# Mutating a minibinder against a HEAT repeat protein

The target is a HEAT repeat protein from *Aestuariispira insulae*.

Target sequence: MWPDGYCKPVPPVLDDANRVSMKAAALHFDQIFAGDDVASICEAILQAAGLMKDWEWVFVRVQSMLERPDPGIRIGAMKGLGHLVRENEKLDLDAAEEMVGMWLESEDLALREQCEQVKGYILEARLHHRKLGF

Starting binder: HFAEMSEEEMLKEIERLMKTKPPPTLIVIFMNMIKKLERALEEIDPGDKETRKKIRRIIKILMKLIKQLEKELEQ

All structures and outcomes here are computed predictions, unverified by measurement.

## Binder helix 1 and the middle of helix 2

Step 1 makes Met10Leu in helix 1, where methionine has no lasting target contact. The variant's affinity is estimated to be far higher than the starting binder's, so it becomes the incumbent, the design that subsequent mutations build on. Leucine makes no lasting contact either; it may act through the binder's own packing.

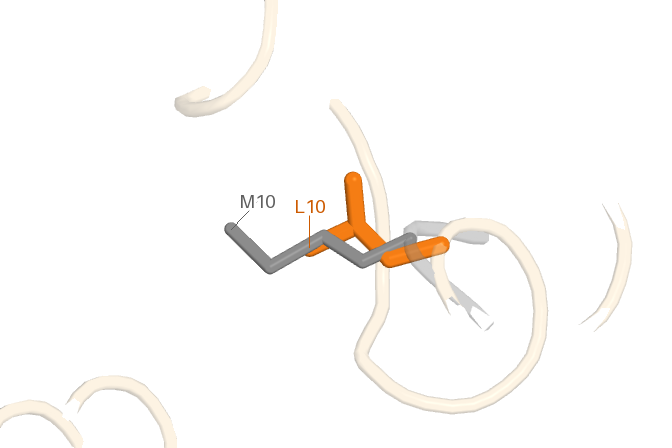
Met10Leu, old side chain gray and new orange; target residues, blue in close-ups, are too distant to appear. Dashes in these pictures mark polar contacts in a single prediction; only those that persist from model to model count as bonds in the text.

Step 2 makes Asn32Leu in helix 2, where asparagine grazes target Gln47 and Leu51. Think of it as a predicted downgrade to binding. Leucine settles against both residues, so the contacts do not explain the loss.

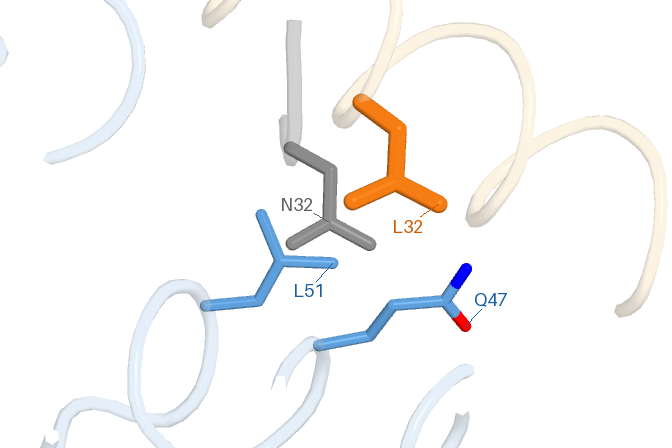
Asn32Leu beside target Gln47 and Leu51.

## Around target Val20 and Ser21

Step 3 pairs Ile34Gln with Glu70Gln. Binder Ile34 rests on target Val13, while Glu70, in helix 3, lies against target Asn18 and Val20 and hydrogen-bonds to Ser21. Relative to the incumbent, the pair is predicted to strongly disfavor complex formation. No reliable binding arrangement emerges; losing either a hydrophobic contact or a negative charge could be responsible.

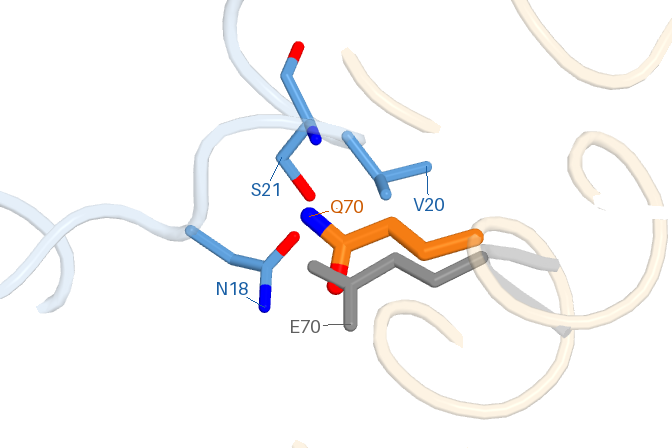
Glu70Gln overlaid on the earlier pose, with target Asn18, Val20 and Ser21.

Step 4 combines Thr25Ser with Glu70Lys. Binder Thr25 touches and hydrogen-bonds to target His28, and Glu70 bonds to target Ser21. Affinity is estimated to be far below the incumbent's. The binder cannot be placed with confidence, perhaps because of the charge reversal, although threonine's lost methyl may also matter.

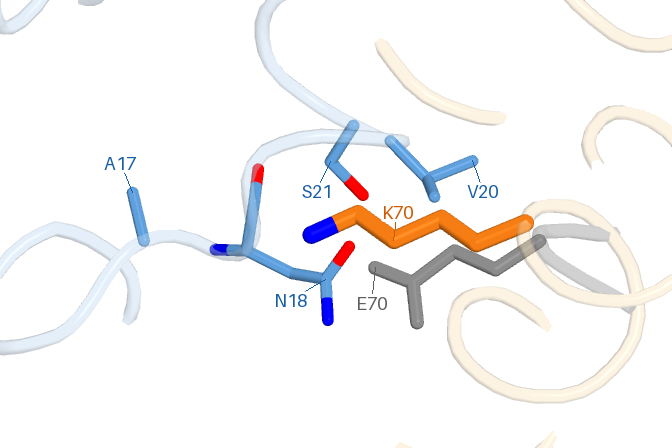
Glu70Lys overlaid on the earlier pose, with target Ala17, Asn18, Val20 and Ser21.

Step 5 makes Arg56Gln and Glu74Lys in helix 3. Arg56 has no lasting contact, and Glu74 leans on target Val20. The pair amounts to a predicted downgrade. Lys74 still reaches Val20 and Gln56 stays clear, leaving no explanation in the contacts.

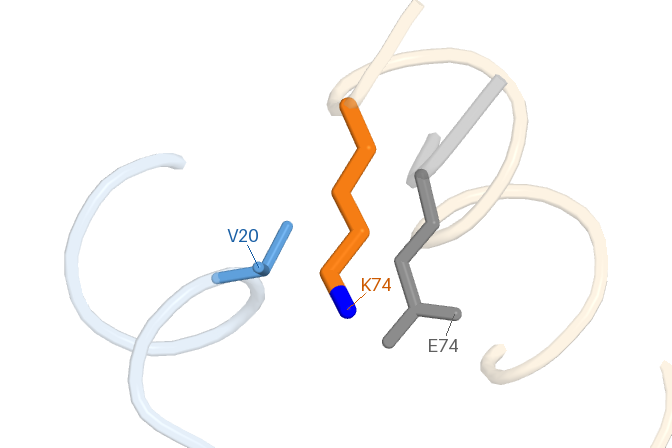
Glu74Lys beside target Val20.

Step 6 makes Glu70Asn alone, changing the partner of target Asn18, Val20 and Ser21. In the model, this seems to strongly disfavor complex formation. The pose becomes uncertain, suggesting that the site needs glutamate's reach, its charge or both.

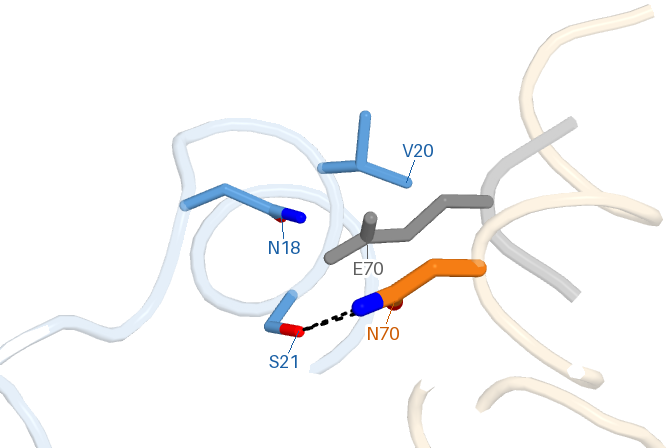
Glu70Asn with target Asn18, Val20 and Ser21.

## The binding face of helix 2 and its neighbors

Step 7 makes Met31Leu, where methionine nestles among target Leu14, Met22 and Leu51. Affinity is estimated to be close to that of the incumbent, which stays. Leucine loses Met22 but keeps both target leucines, which apparently gives enough hydrophobic contact.

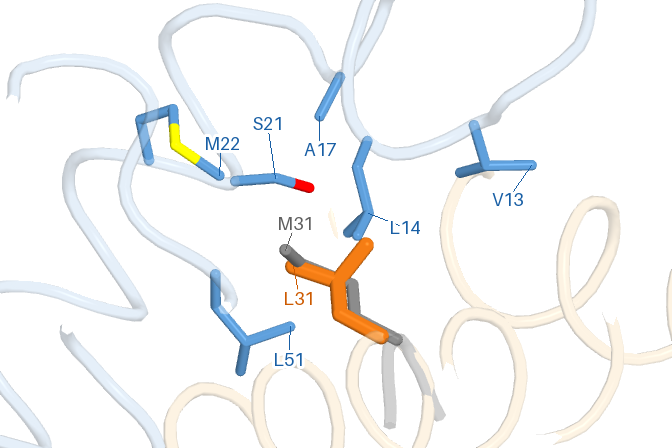
Met31Leu with target residues including Leu14, Met22 and Leu51.

Step 8 makes Ile27Val, where isoleucine sits against target Ser21. Think of this as a large downgrade to modelled binding. No dependable pose remains. Valine is just one carbon smaller, so a close fit seems important here.

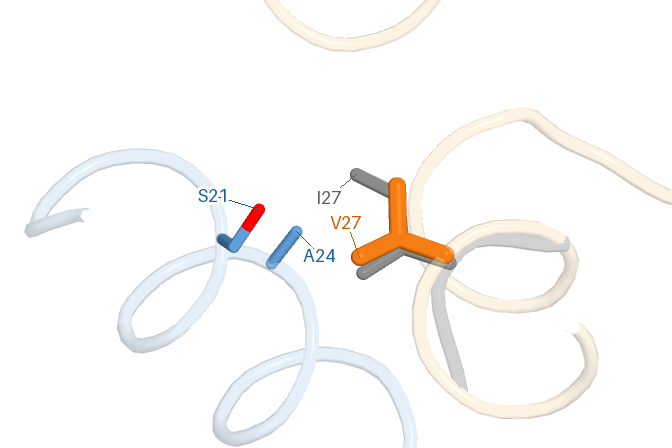
Ile27Val overlaid on the earlier pose, with target Ser21 and Ala24.

Step 9 makes Leu62Ala at a helix 3 position with no persistent target contact. Relative to the incumbent, it is predicted to favor complex formation, and it is carried forward alongside Met10Leu. Alanine also stays off the target; its small, helix-friendly side chain may change how the binder's helices settle together.

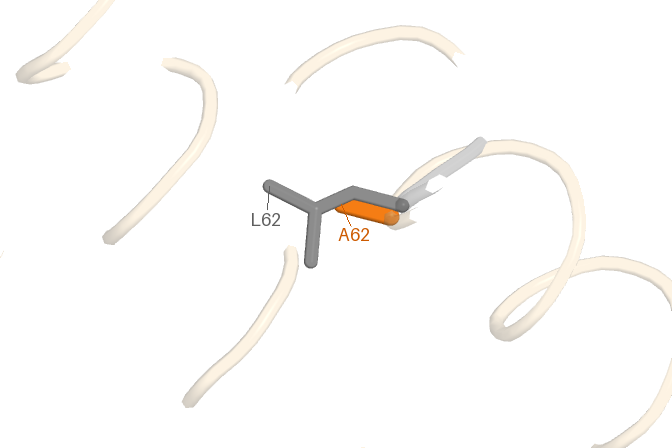
Leu62Ala, with no target residue near enough to draw.

Step 10 makes Glu38Lys, where glutamate lies against target Pro12. Estimated affinity falls far below the incumbent's. The model finds no convincing placement, possibly because a positive charge is unwelcome beside this target loop or near binder Lys35 and Arg39.

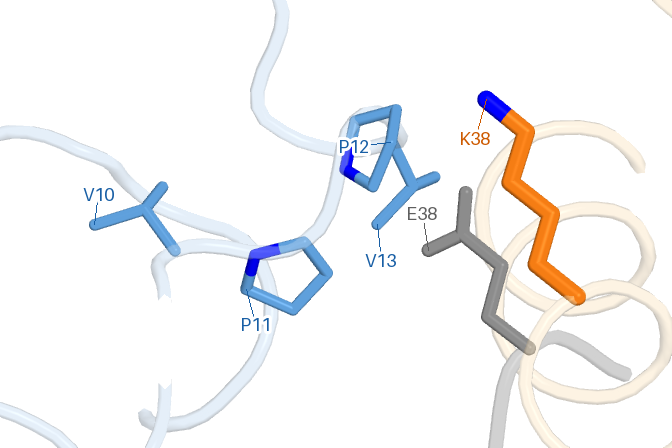
Glu38Lys with target Val10, Pro11, Pro12 and Val13.

Step 11 joins Met31Leu and Glu70Asn. Binder Met31 now touches target Met22 and Leu51, while Glu70 meets target Val20 and hydrogen-bonds to Asn18 and Ser21. Read the pair as a predicted downgrade. The Met22 contact and Asn18 bond disappear, and binder Lys35 leaves target Leu14. The earlier single mutations make Glu70Asn the likelier cause.

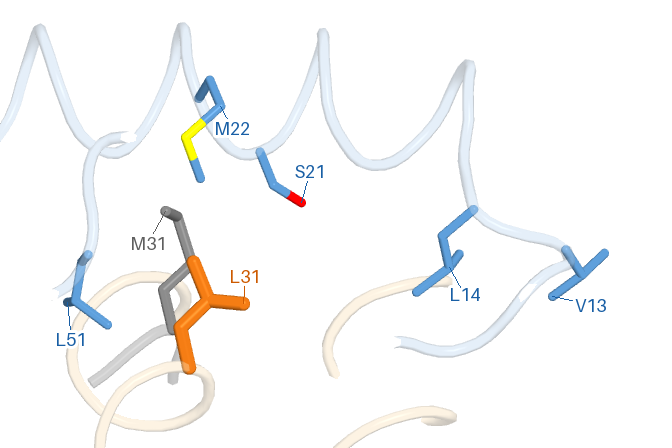
Met31Leu with target residues including Met22 and Leu51.

Step 12 makes Pro24Asn and Ile59Val. Binder Pro24 rests on target Ala24, and Ile59 has no consistent contact. Computed complex formation seems about unaffected, so the incumbent stays. Asn24 keeps proline's contact, Val59 brushes target Val13, and binder Glu70 now presses against target Asn18. Proline's ring may therefore be dispensable.

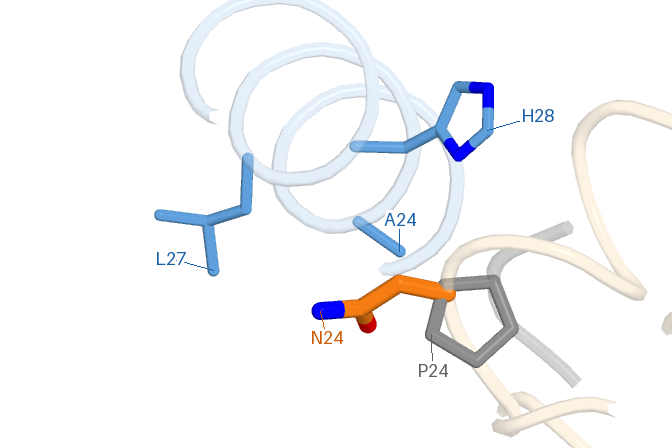
Pro24Asn with target Ala24, Leu27 and His28.

Step 13 combines Pro24Ala with Ile27Val. Both old residues touch target Ala24, and Ile27 also meets target Ser21. The variant's affinity is estimated to be far lower than the incumbent's. Its placement is unresolved, as with Ile27Val alone, so the alanine need not be at fault.

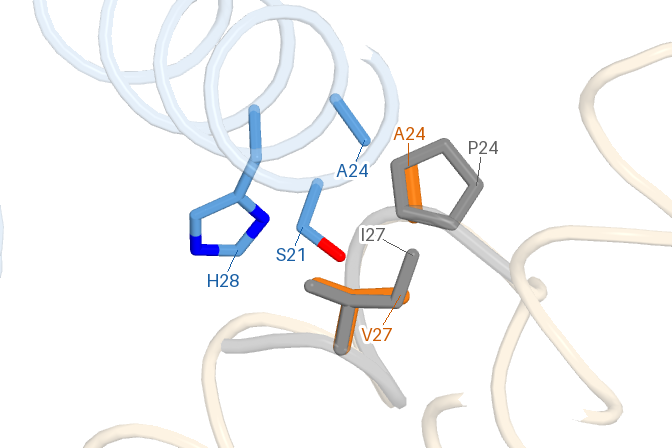
Pro24Ala and Ile27Val with target Ser21, Ala24 and His28.

Step 14 makes Asn32Leu with Gln68Lys. Binder Asn32 skims target Gln47 and Leu51, while Gln68 has no lasting contact. Think of the pair as a predicted upgrade; both join the incumbent. Leu32 fits against Gln47 and Leu51, Lys68 stays off the target, and binder Lys35 loses its contact with target Leu14. Since Asn32Leu fares worse alone in step 2, the gain may depend on Lys68, the inherited Ala62 or the combination.

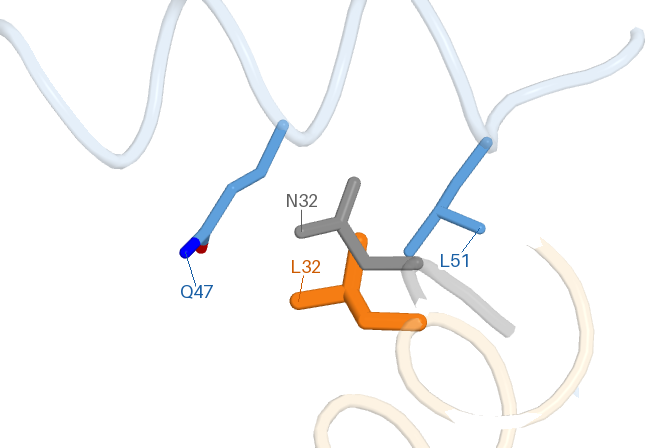
Asn32Leu beside target Gln47 and Leu51.

## The target's Val20 helix and N-terminal loop

Step 15 pairs Ile27Gln with Met63Tyr, whose old side chains touch target Ser21 and Val13, respectively. Relative to the incumbent, the pair is expected to strongly disfavor complex formation. No trustworthy pose results. Added polarity at position 27 or aromatic bulk at 63 could each spoil the fit.

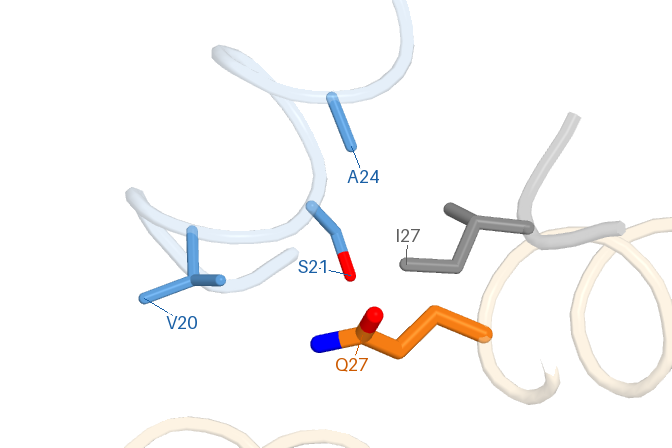
Ile27Gln overlaid on the earlier pose, with target Val20, Ser21 and Ala24.

Step 16 makes Ile59Leu and Leu73Asp. Binder Ile59 just reaches target Val13, and Leu73 lies on target Val20. Affinity is estimated to be much lower than the incumbent's. Leu59 loses its contact, Asp73 only grazes Val20, and the salt bridge from binder Lys35 to target Glu87 disappears. A short, charged side chain probably covers valine poorly, though neither mutation is tested alone.

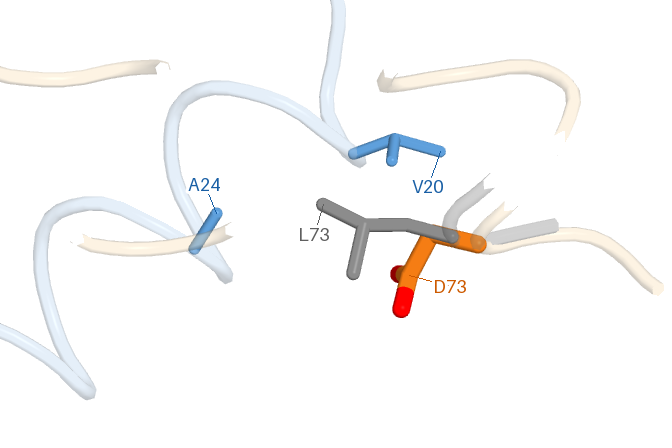
Leu73Asp with target Val20 and Ala24.

Step 17 applies Glu70Asn to the present incumbent, where glutamate touches target Asn18 and Val20 and bonds to Ser21. Consider it a downgrade to predicted binding. Asparagine keeps Val20 and Ser21 and adds a hydrogen bond to the backbone of target Ala17, but the binder shifts. Its Met31 leaves target Leu14, and its Ile34 and Glu38 lose their holds on target Val13. Accommodating the shorter side chain may cost contacts along helix 2.

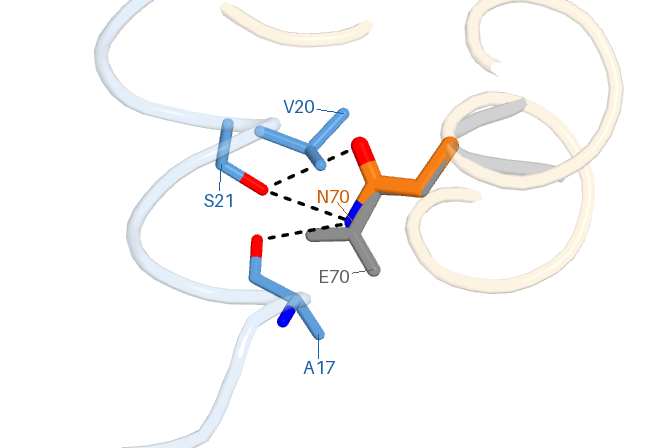
Glu70Asn with target Ala17, Val20 and Ser21, the old binder overlaid on the new pose.

Step 18 combines Pro46His with Glu70Gln. Pro46, in a binder loop, rests on target Trp2, and Glu70 meets target Asn18, Val20 and Ser21. The modelled pair seems to strongly disfavor complex formation. Its binding geometry is uncertain. Glutamine preserves glutamate's length, hinting that charge matters, but both Glu70Gln variants carry a second mutation.

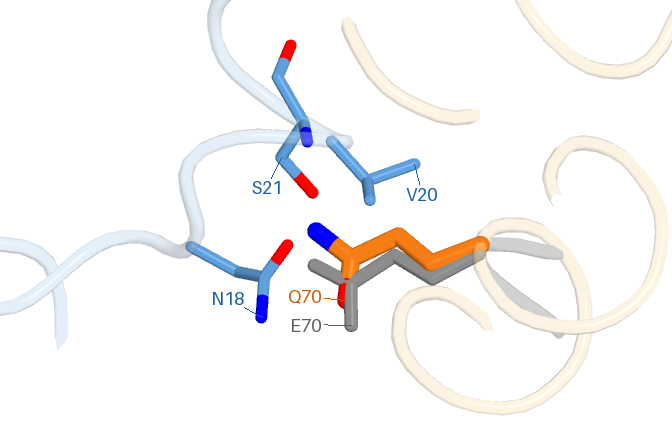
Glu70Gln overlaid on the earlier pose, with target Asn18, Val20 and Ser21.

Step 19 makes Ile27Phe and Glu74Met, replacing residues that touch target Ser21 and Val20, respectively. Estimated affinity is far below the incumbent's. The binder has no reliable placement. Phenylalanine may be too large for the site, although a contribution from Met74 cannot be excluded.

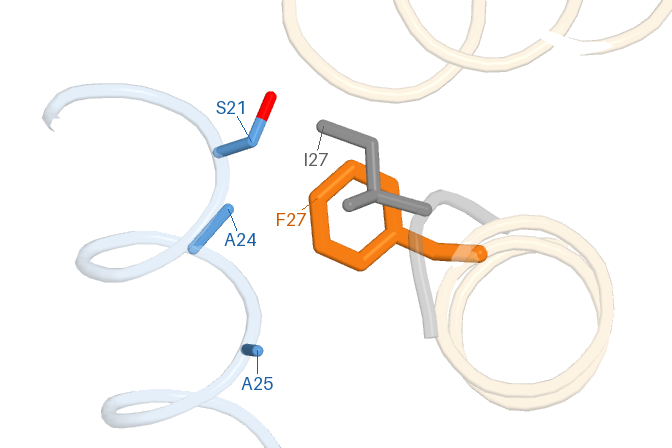
Ile27Phe with target Ser21, Ala24 and Ala25.

## The whole interface

The best design carries Met10Leu, Asn32Leu, Leu62Ala and Gln68Lys. Its interface is modelled with confidence, and it is predicted to bind far better than the starting binder.

Final sequence: HFAEMSEEELLKEIERLMKTKPPPTLIVIFMLMIKKLERALEEIDPGDKETRKKIRRIIKIAMKLIKKLEKELEQ

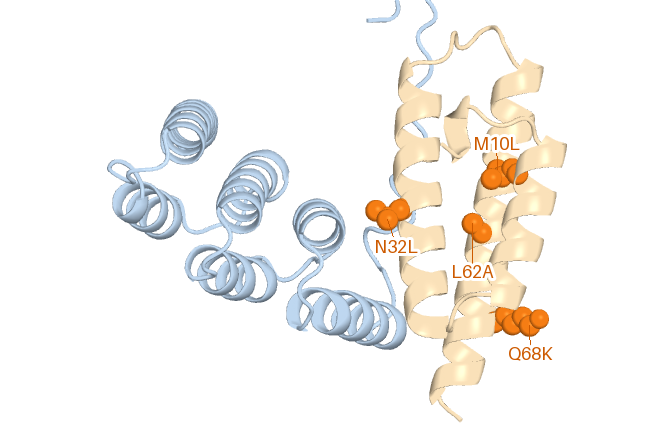
The final complex, target pale blue and binder pale orange, with side chains changed from the start as orange spheres.

The predictions favor a hydrophobic face on binder helix 2: Val28 against target Ala25, His28 and Phe29, methionine or leucine at 31 against target Leu14 and Leu51, and Ile34 against target Val13. Leu32 extends this face, but is favored only in the company of Ala62 and Lys68. Polar contacts flank it, from binder Thr25 to target His28, Lys35 to target Glu87 and the Gly50 backbone, and Glu38 to the backbone of target Val13.

Beside target Val20 and Ser21, the predictions favor isoleucine at binder position 27, glutamate at 70 and probably a hydrophobic residue at 73. They argue against shortening Ile27 or Glu70 and against making position 38 positive; every variant altered at 27 or 70 fares worse, though many carry another mutation. Away from the interface, they favor leucine at 10 and alanine at 62, so the binder's own structure deserves attention alongside its contacts.